Designing a nanobody against a putative glutaredoxin

The target is a putative glutaredoxin from Candidatus Dojkabacteria, and the sequence used here may be one domain of it. Its binding site centres on a loop and the strand that follows, flanked by helices. The binder is a nanobody of 117 residues.

Target sequence: MNVRDDITKITMYSTSWCGDCVRARMFFDRFKIDYIEVDIEEQPDAEMVMRQLSGGRRSVPTIHIEYKDNAPADLLIEPDFNELAKTFLL

Starting nanobody: QVQLVESGGGLVQAGDSLRLSCAASGRTFSLLNMGWFRQAPGKERERVASILAINGVADYADSVKGRFTISRDNAKRTLYLQMNTLKPEDTAVYYCAARLRGRRAYWGQGTQVTVSS

Predicted starting complex, target first:
Amino acid sequence: MNVRDDITKITMYSTSWCGDCVRARMFFDRFKIDYIEVDIEEQPDAEMVMRQLSGGRRSVPTIHIEYKDNAPADLLIEPDFNELAKTFLL
Amino acid sequence: QVQLVESGGGLVQAGDSLRLSCAASGRTFSLLNMGWFRQAPGKERERVASILAINGVADYADSVKGRFTISRDNAKRTLYLQMNTLKPEDTAVYYCAARLRGRRAYWGQGTQVTVSS
Repeated sequence: MNVRDDITKITMYSTSWCGDCVRARMFFDRFKIDYIEVDIEEQPDAEMVMRQLSGGRRSVPTIHIEYKDNAPADLLIEPDFNELAKTFLL
Repeated sequence: QVQLVESGGGLVQAGDSLRLSCAASGRTFSLLNMGWFRQAPGKERERVASILAINGVADYADSVKGRFTISRDNAKRTLYLQMNTLKPEDTAVYYCAARLRGRRAYWGQGTQVTVSS
């Protein structure tokens, strides 16, 4: 499987204890996908930023994906493996 | 597949309002991440406003906050941009764009907005 090549930035809002976050980290590591992780309990205002993206919900992981050419972004909220694969793999 | 057709552009004076429409084809309208983008002559295309399918949350470029409002009507399969208090620097070709999560982006052909002083 090939990783898509049109992503410019991946930001994962997470906590250290979250099981779904562990699965997302394992997915990104397995496929060697670079991402920025923001711990919402450690960084000031990170939870507020995540809630603005998610429409108010405190859901981890929340994954924001930005694409080349300023194309419309994607947001994943608590994705499972199939959602991760459909999003990142060709 | 998604087809996007913009309308509502035109020539107006500074301070005027315009409403752009983007009609979308296809059965997946409510699942599309959508946005308005603009390109002025000699500049790169920039995001103006976007709206997420999953939760309807809107986001705006700083230059248009408080003046522009993005919205959509799922029943009419139409995305809107209400542009108030237009300035000459808003002059650009405005594009509607959409993405079904994880897929390629679809772009409209653009509609010209010209704001004279």

All structures and outcomes here come from computation, with no laboratory measurement behind them. Numbering is sequential along each chain and follows no antibody scheme.

At the start, the binder's framework residues Phe37 and Trp107 and its CDR3 residue Ala97 cover the target loop from Asn70 to Pro72. Asn33 in CDR1 hydrogen-bonds to target Ala73 and Asp74, while Leu52 and Ile54 in CDR2 rest on the target strand at Leu75 and Ile77. Each candidate adds substitutions to the best binder so far, called the working design.

The first candidate, p.Asn33His with p.Arg103Asp, is predicted to reduce affinity compared with the starting design. Binder Asn33 bonds to target Asp74 and the Ala73 backbone, whereas Arg103 in CDR3 only grazes target Arg4. A histidine ring may fit those bonds poorly, but the variant cannot be placed reliably, and it is set aside.

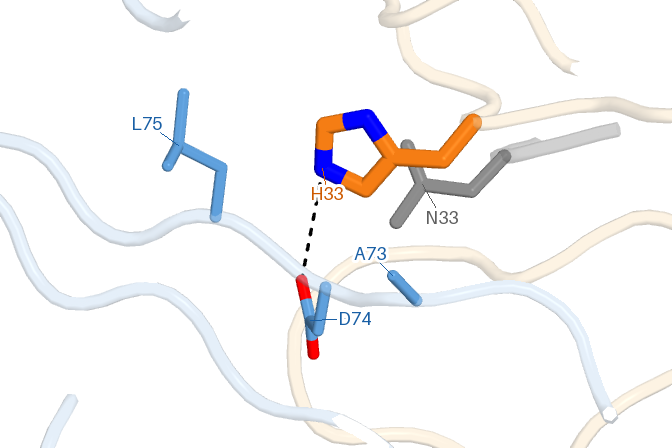
The p.Asn33His site, with the old side chain in gray, the new one in orange and target Ala73, Asp74 and Leu75 in blue. In every panel, a dashed line is a polar contact in that particular model; the text follows the consensus of the predictions, so the two can differ.

Provided p.Arg99Gln and p.Leu100Glu are present, the binder's hold is expected to tighten greatly. In CDR3, Arg99 lies against target Tyr67 but close to the positive charge of target Arg4. Neutral Gln99 rests on target Tyr67 and Pro72, and Glu100 brushes target Arg4 where leucine had no steady partner. Relief of charge repulsion is a plausible cause, though neither substitution is tested alone. Both enter the working design.

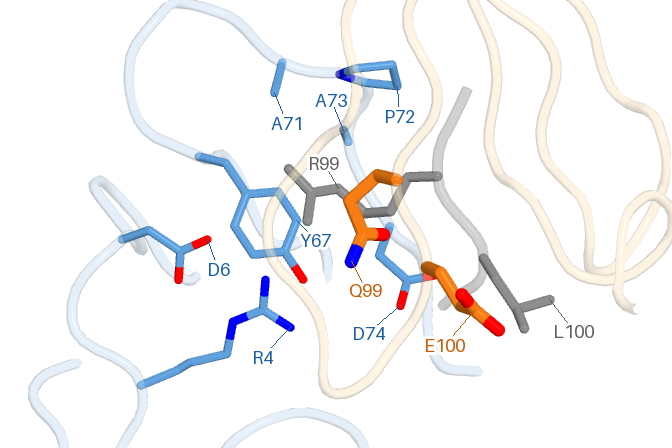
Substitutions p.Arg99Gln and p.Leu100Glu near target Arg4, Tyr67 and Pro72.

When p.Arg101Leu and p.Arg104Lys go into the binder, predicted affinity falls sharply. In CDR3, Arg101 forms a salt bridge with target Asp74, bonds to the Leu75 backbone and lies against Leu76 and Lys86. Binder Arg104 pairs with target Asp5 and Asp6. Lysine keeps a positive charge, but leucine can supply neither charge nor side-chain hydrogen bonds, which may be why no dependable complex emerges. Neither is kept.

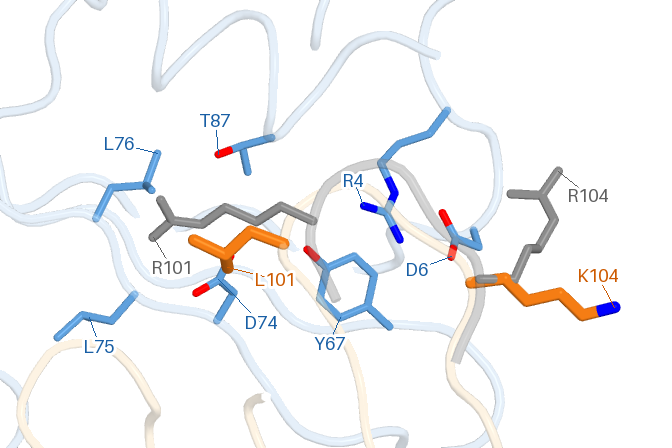
Substitutions p.Arg101Leu and p.Arg104Lys, laid onto the earlier pose, with target Asp6, Asp74 and Leu75.

In terms of predicted binding, p.Ile54Val with p.Gln99Trp is a large step backward from the working design. Valine shortens the side chain that covers target Leu75 and Ile77, and tryptophan brings a bulky ring to the spot beside target Tyr67 and Pro72. Lost packing or crowding could be responsible, but the variant's position is too uncertain to tell.

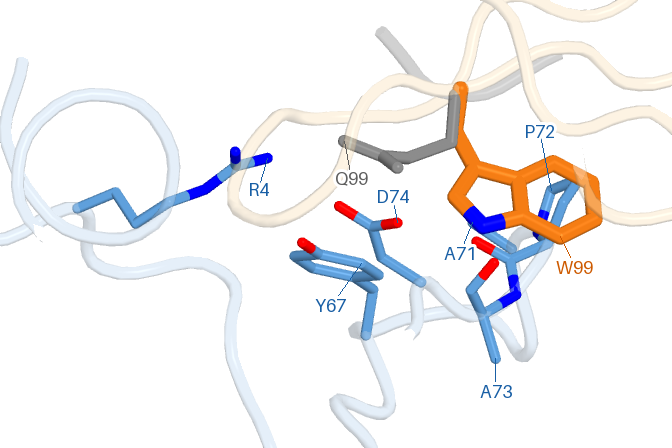
Substitution p.Gln99Trp, laid onto the earlier pose, with target Arg4, Tyr67 and Pro72.

Swap in p.Glu100Met and p.Arg101Asn, and the nanobody is modelled as a much weaker binder, with no settled placement. Binder Glu100 hardly meets target Arg4, whereas Arg101 is closely engaged with the target strand around Asp74. Asparagine, like leucine before it, lacks arginine's reach and charge, so position 101 is the likelier cause.

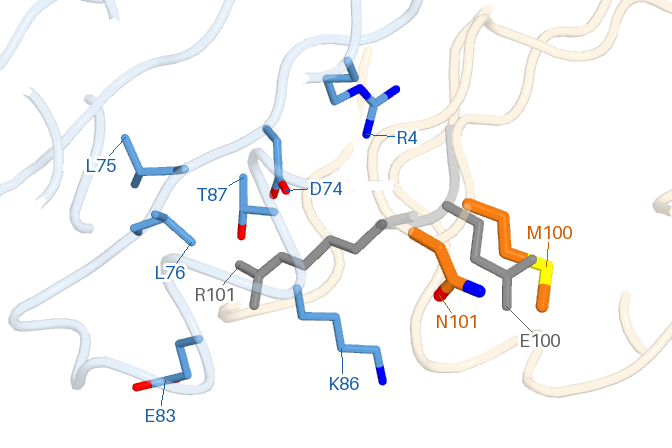
Substitutions p.Arg101Asn and p.Glu100Met, laid onto the earlier pose, with target Arg4, Asp74 and Glu83.

The pair p.Ala98Val and p.Gly102Ile is predicted to reduce affinity greatly compared with the working design. In CDR3, Ala98 only skims target Pro72, but Gly102 bonds backbone to backbone with target Lys86. Glycine allows close approaches and conformations that a branched residue resists. That may matter here, although no reliable structure shows it.

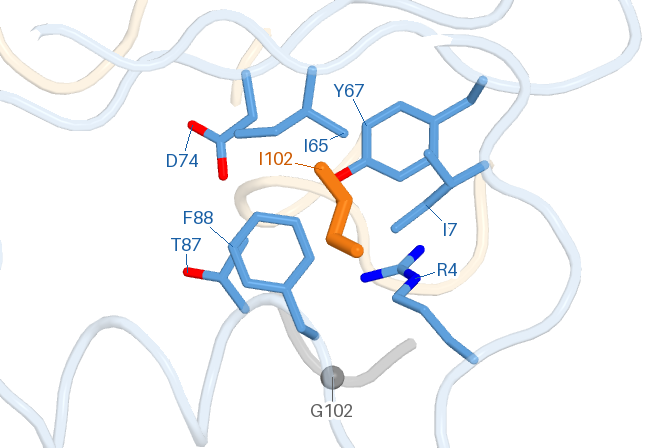
Substitution p.Gly102Ile, laid onto the earlier pose, with target Tyr67, Asp74, Thr87 and Phe88.

With p.Asn55Asp and p.Gln99Asn present, the binder's hold is expected to loosen markedly. Asn55 in CDR2 bonds to the backbone of target Leu53 and Ser54, and aspartate cannot donate hydrogen bonds as an amide does. Binder Asn99 keeps its amide but may fall short of target Tyr67 and Pro72. The new contacts are unresolved, so either modest change could be at fault.

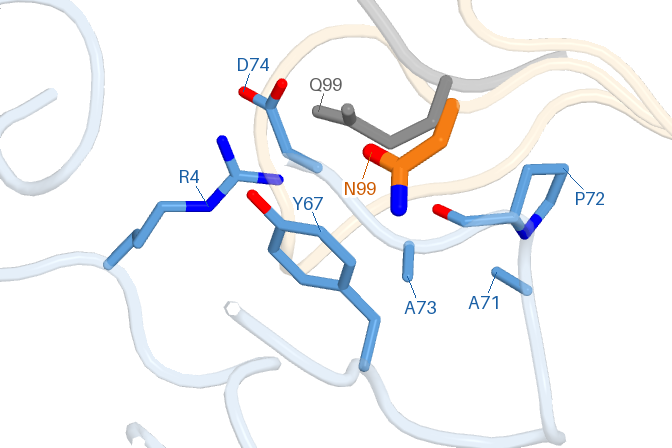
Substitution p.Gln99Asn, laid onto the earlier pose, with target Arg4, Tyr67 and Pro72.

When p.Asn55Phe and p.Ala97Pro are introduced, computed affinity drops steeply and the binder finds no convincing position. Phenylalanine cannot reproduce the hydrogen bonds to target Leu53 and Ser54. Proline may also distort the base of CDR3, where Ala97 sits on target Pro72.

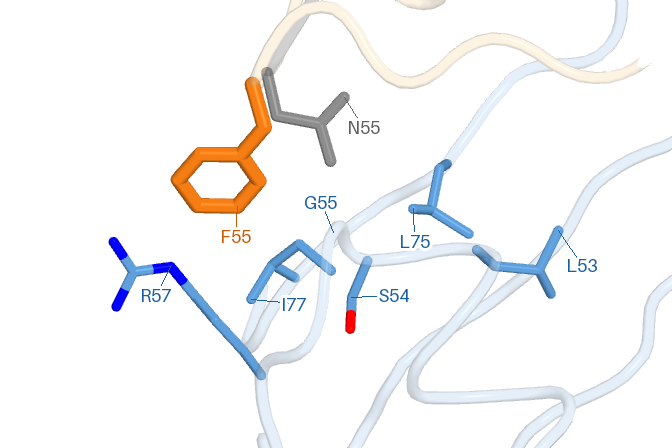
Substitution p.Asn55Phe near target Leu53, Ser54 and Ile77.

For predicted binding, p.Ala97Trp with p.Arg103Glu is a major setback. Binder Trp97 still meets target Pro72, now joined by binder Arg47 and Ser50. However, binder Asn33 loses its packing on target Ala73 and Asp74 and its bond to the Ala73 backbone, and Glu103 lacks the bond that the Arg103 backbone made to target Arg4. The large ring may shift the binder, so that new contacts come at the expense of more useful ones.

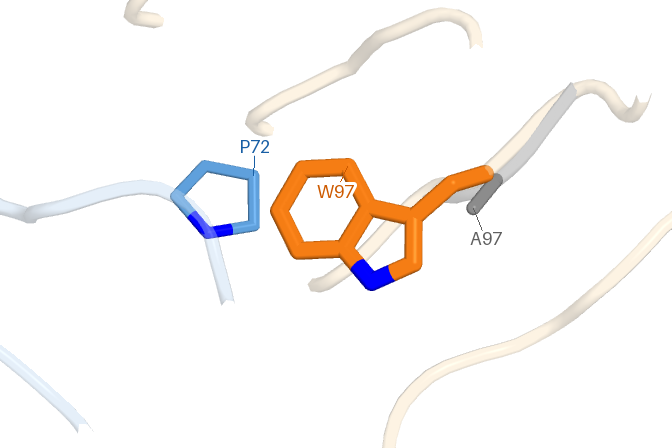
Substitution p.Ala97Trp beside target Pro72, with the old binder laid onto the new pose.

Swap in p.Asn33Ala and p.Leu52Ala, and the result is a far weaker predicted binder that cannot be docked with confidence. Alanine removes the polar group that bonds to target Ala73 and Asp74, and most of the side chain lying on target Asp74 and Leu75. Trimming both probably leaves too little grip on the strand.

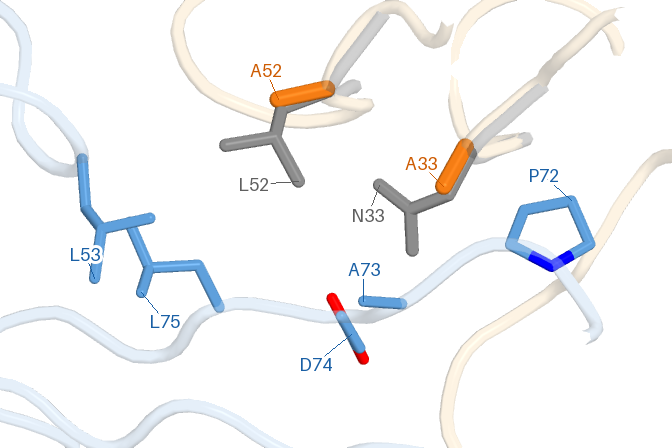
Substitutions p.Asn33Ala and p.Leu52Ala, laid onto the earlier pose, with target Ala73, Asp74 and Leu75.

Together, p.Ile54Leu and p.Asn55Trp are predicted to lower affinity greatly relative to the working design. Leucine reshapes the side chain on target Leu75 and Ile77, while tryptophan replaces the small amide bonded to target Leu53 and Ser54. No trustworthy arrangement results, and the loss of binder Asn55 is again a suspect. The working design still carries only p.Arg99Gln and p.Leu100Glu.

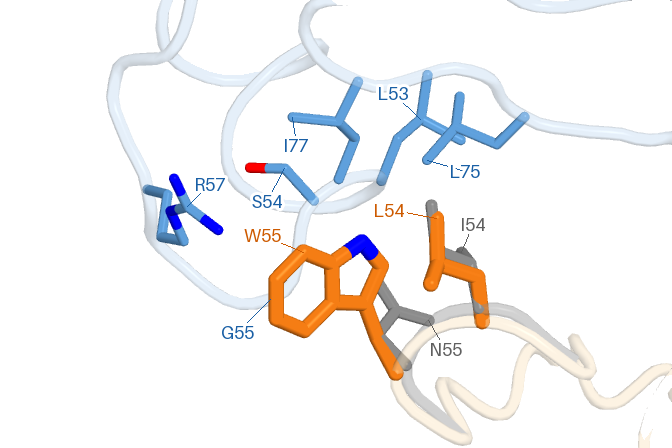
Substitutions p.Asn55Trp and p.Ile54Leu, laid onto the earlier pose, with target Leu53, Ser54, Leu75 and Ile77.

In terms of predicted binding, p.Leu52Phe with p.Arg104Lys is an improvement over the working design. Binder Leu52 touches target Asp74 and Leu75, and Phe52 extends that coverage to target Leu53, His64 and Ala73. Binder Lys104 gives up the salt bridges to target Asp5 and Asp6, and bonds to the backbone of target Ala73 and Ser54 also go. The broader aromatic packing seems to outweigh these losses, and both substitutions are carried forward. Tolerance of Lys104 also points to binder position 101 as the trouble in the third candidate.

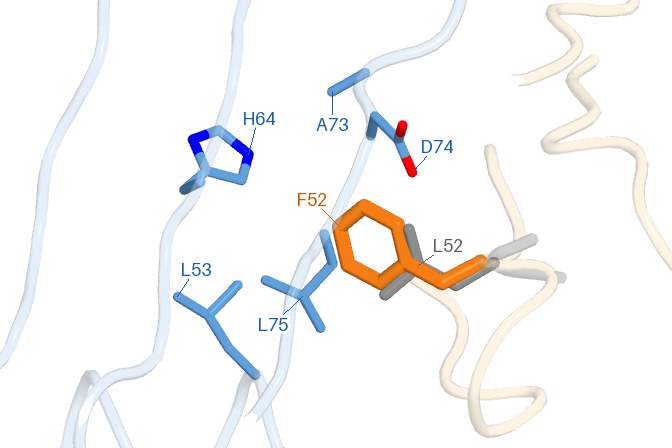
Substitution p.Leu52Phe among target Leu53, His64, Ala73, Asp74 and Leu75.

Provided p.Asn33Ser and p.Asn55Thr are present, the modelled hold loosens considerably. Binder Ser33 keeps a hydrogen bond to target Asp74 but lacks asparagine's packing. Binder Thr55 still bonds to the target Leu53 backbone and also touches target Ser54. Farther away, binder Arg101 trades its bonds to target Asp74 and Leu75 for a salt bridge with Glu83. This weaker attachment to the strand may explain the result, and the pair is dropped.

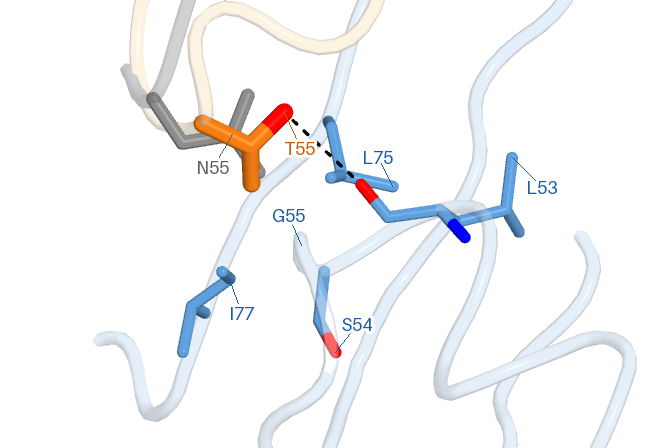
Substitution p.Asn55Thr near target Leu53, Ser54 and Gly55.

When p.Asn33Ser, p.Ile54Ser, p.Lys104Arg and p.Ala105Ser go into the binder, predicted affinity rises. Binder Ser54 exchanges isoleucine's packing on target Leu75 and Ile77 for a hydrogen bond to the Leu75 backbone, and binder Ser33 both bonds to and rests on target Asp74. In CDR3, Arg104 and Ser105 make only glancing contacts. Elsewhere, binder Asn55 and Val57 now meet target Ile77 and Gly55 respectively, and binder Gln99 bonds to target Arg4.

A small hydroxyl side chain may let CDR2 settle against the strand, though no single substitution can take the credit. Since Ser33 is tolerated here, Thr55 becomes the stronger suspect in the previous candidate. All four substitutions join the working design.

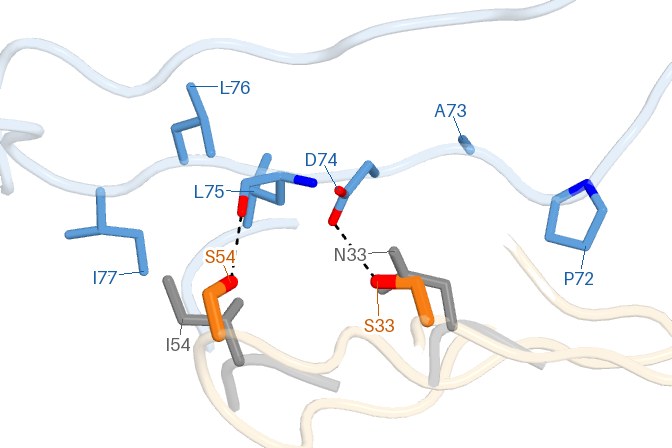
Substitutions p.Asn33Ser and p.Ile54Ser along target residues Pro72 to Ile77.

For computed binding, p.Phe52Tyr with p.Gly102Thr is a long step backward. Binder Tyr52 keeps the ring's contacts and adds a hydrogen bond to target His64. Binder Thr102, however, merely leans on target Lys86, where glycine bonded to the backbone of Lys86 and Thr87. Packing of binder Asn55 on target Ile77 and of binder Arg101 on target Asp74 is lost too. As with isoleucine earlier, replacing glycine is the likelier cost, though tyrosine is not cleared. Neither is kept.

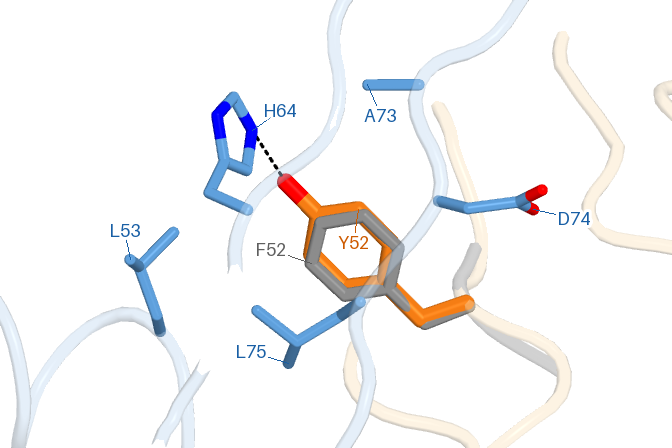
Substitution p.Phe52Tyr among target Leu53, His64 and Leu75.

Swap in p.Ser54Arg, p.Asn55Ala, p.Gly102Phe and p.Arg104Ile, and the nanobody ends up a much weaker predicted binder, with no well-defined complex. Binder Arg104 has little contact to lose, but Ser54, Asn55 and Gly102 all bond to the target backbone, at Leu75, Leu53, and Lys86 and Thr87 respectively. Disturbing these close approaches together plausibly unseats the binder.

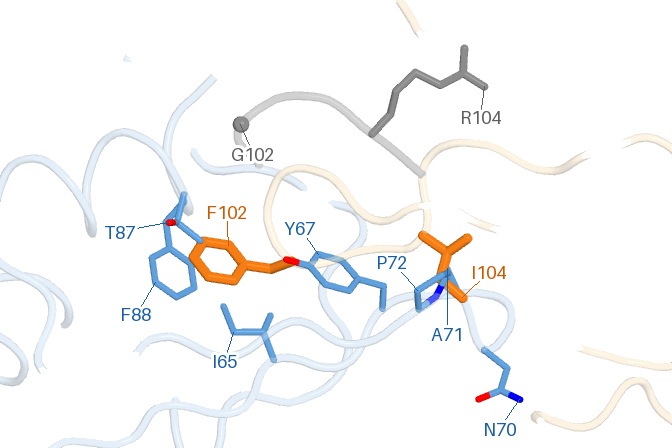
Substitutions p.Gly102Phe and p.Arg104Ile, laid onto the earlier pose, with target Tyr67, Pro72, Thr87 and Phe88.

The best design overall is the fourteenth candidate, which differs from the start by p.Asn33Ser, p.Leu52Phe, p.Ile54Ser, p.Arg99Gln, p.Leu100Glu and p.Ala105Ser. It is predicted to bind far better than the starting nanobody, and its interface is modelled with moderate confidence.

Final nanobody: QVQLVESGGGLVQAGDSLRLSCAASGRTFSLLSMGWFRQAPGKERERVASIFASNGVADYADSVKGRFTISRDNAKRTLYLQMNTLKPEDTAVYYCAAQERGRRSYWGQGTQVTVSS

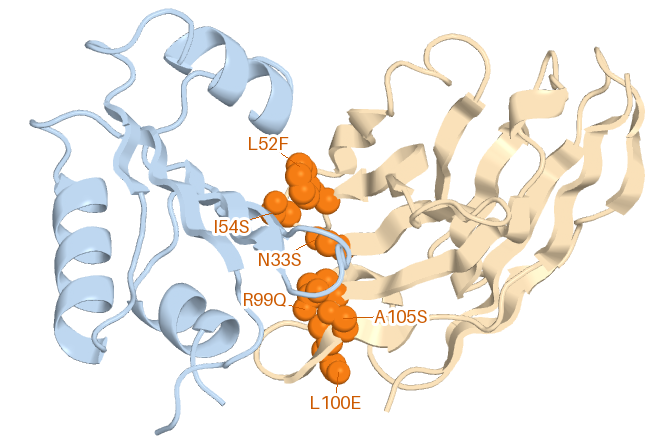
The whole final complex, with the target in pale blue, the binder in pale orange and side chains that differ from the start as orange spheres.

The predictions favor a binder that grips the target strand around Asp74 and Leu75 from several sides. On the binder, this means a small hydrogen-bonding residue at 33, phenylalanine at 52, serine at 54 and the long, positive arginine at 101. Binder Asn55 and Gly102 secure the backbone of the flanking helices, while Phe37, Ala97, Gln99 and Trp107 cover the target loop, with neutral Gln99 also suiting nearby target Arg4.

The predictions disfavor a positive charge at binder position 99, tryptophan at 97 or 99, trimming 33 and 52 together to alanine, and every tested replacement of Asn55, Arg101 or Gly102. Because the substitutions come in groups, these preferences are inferences about single positions and are best supported in the combinations described.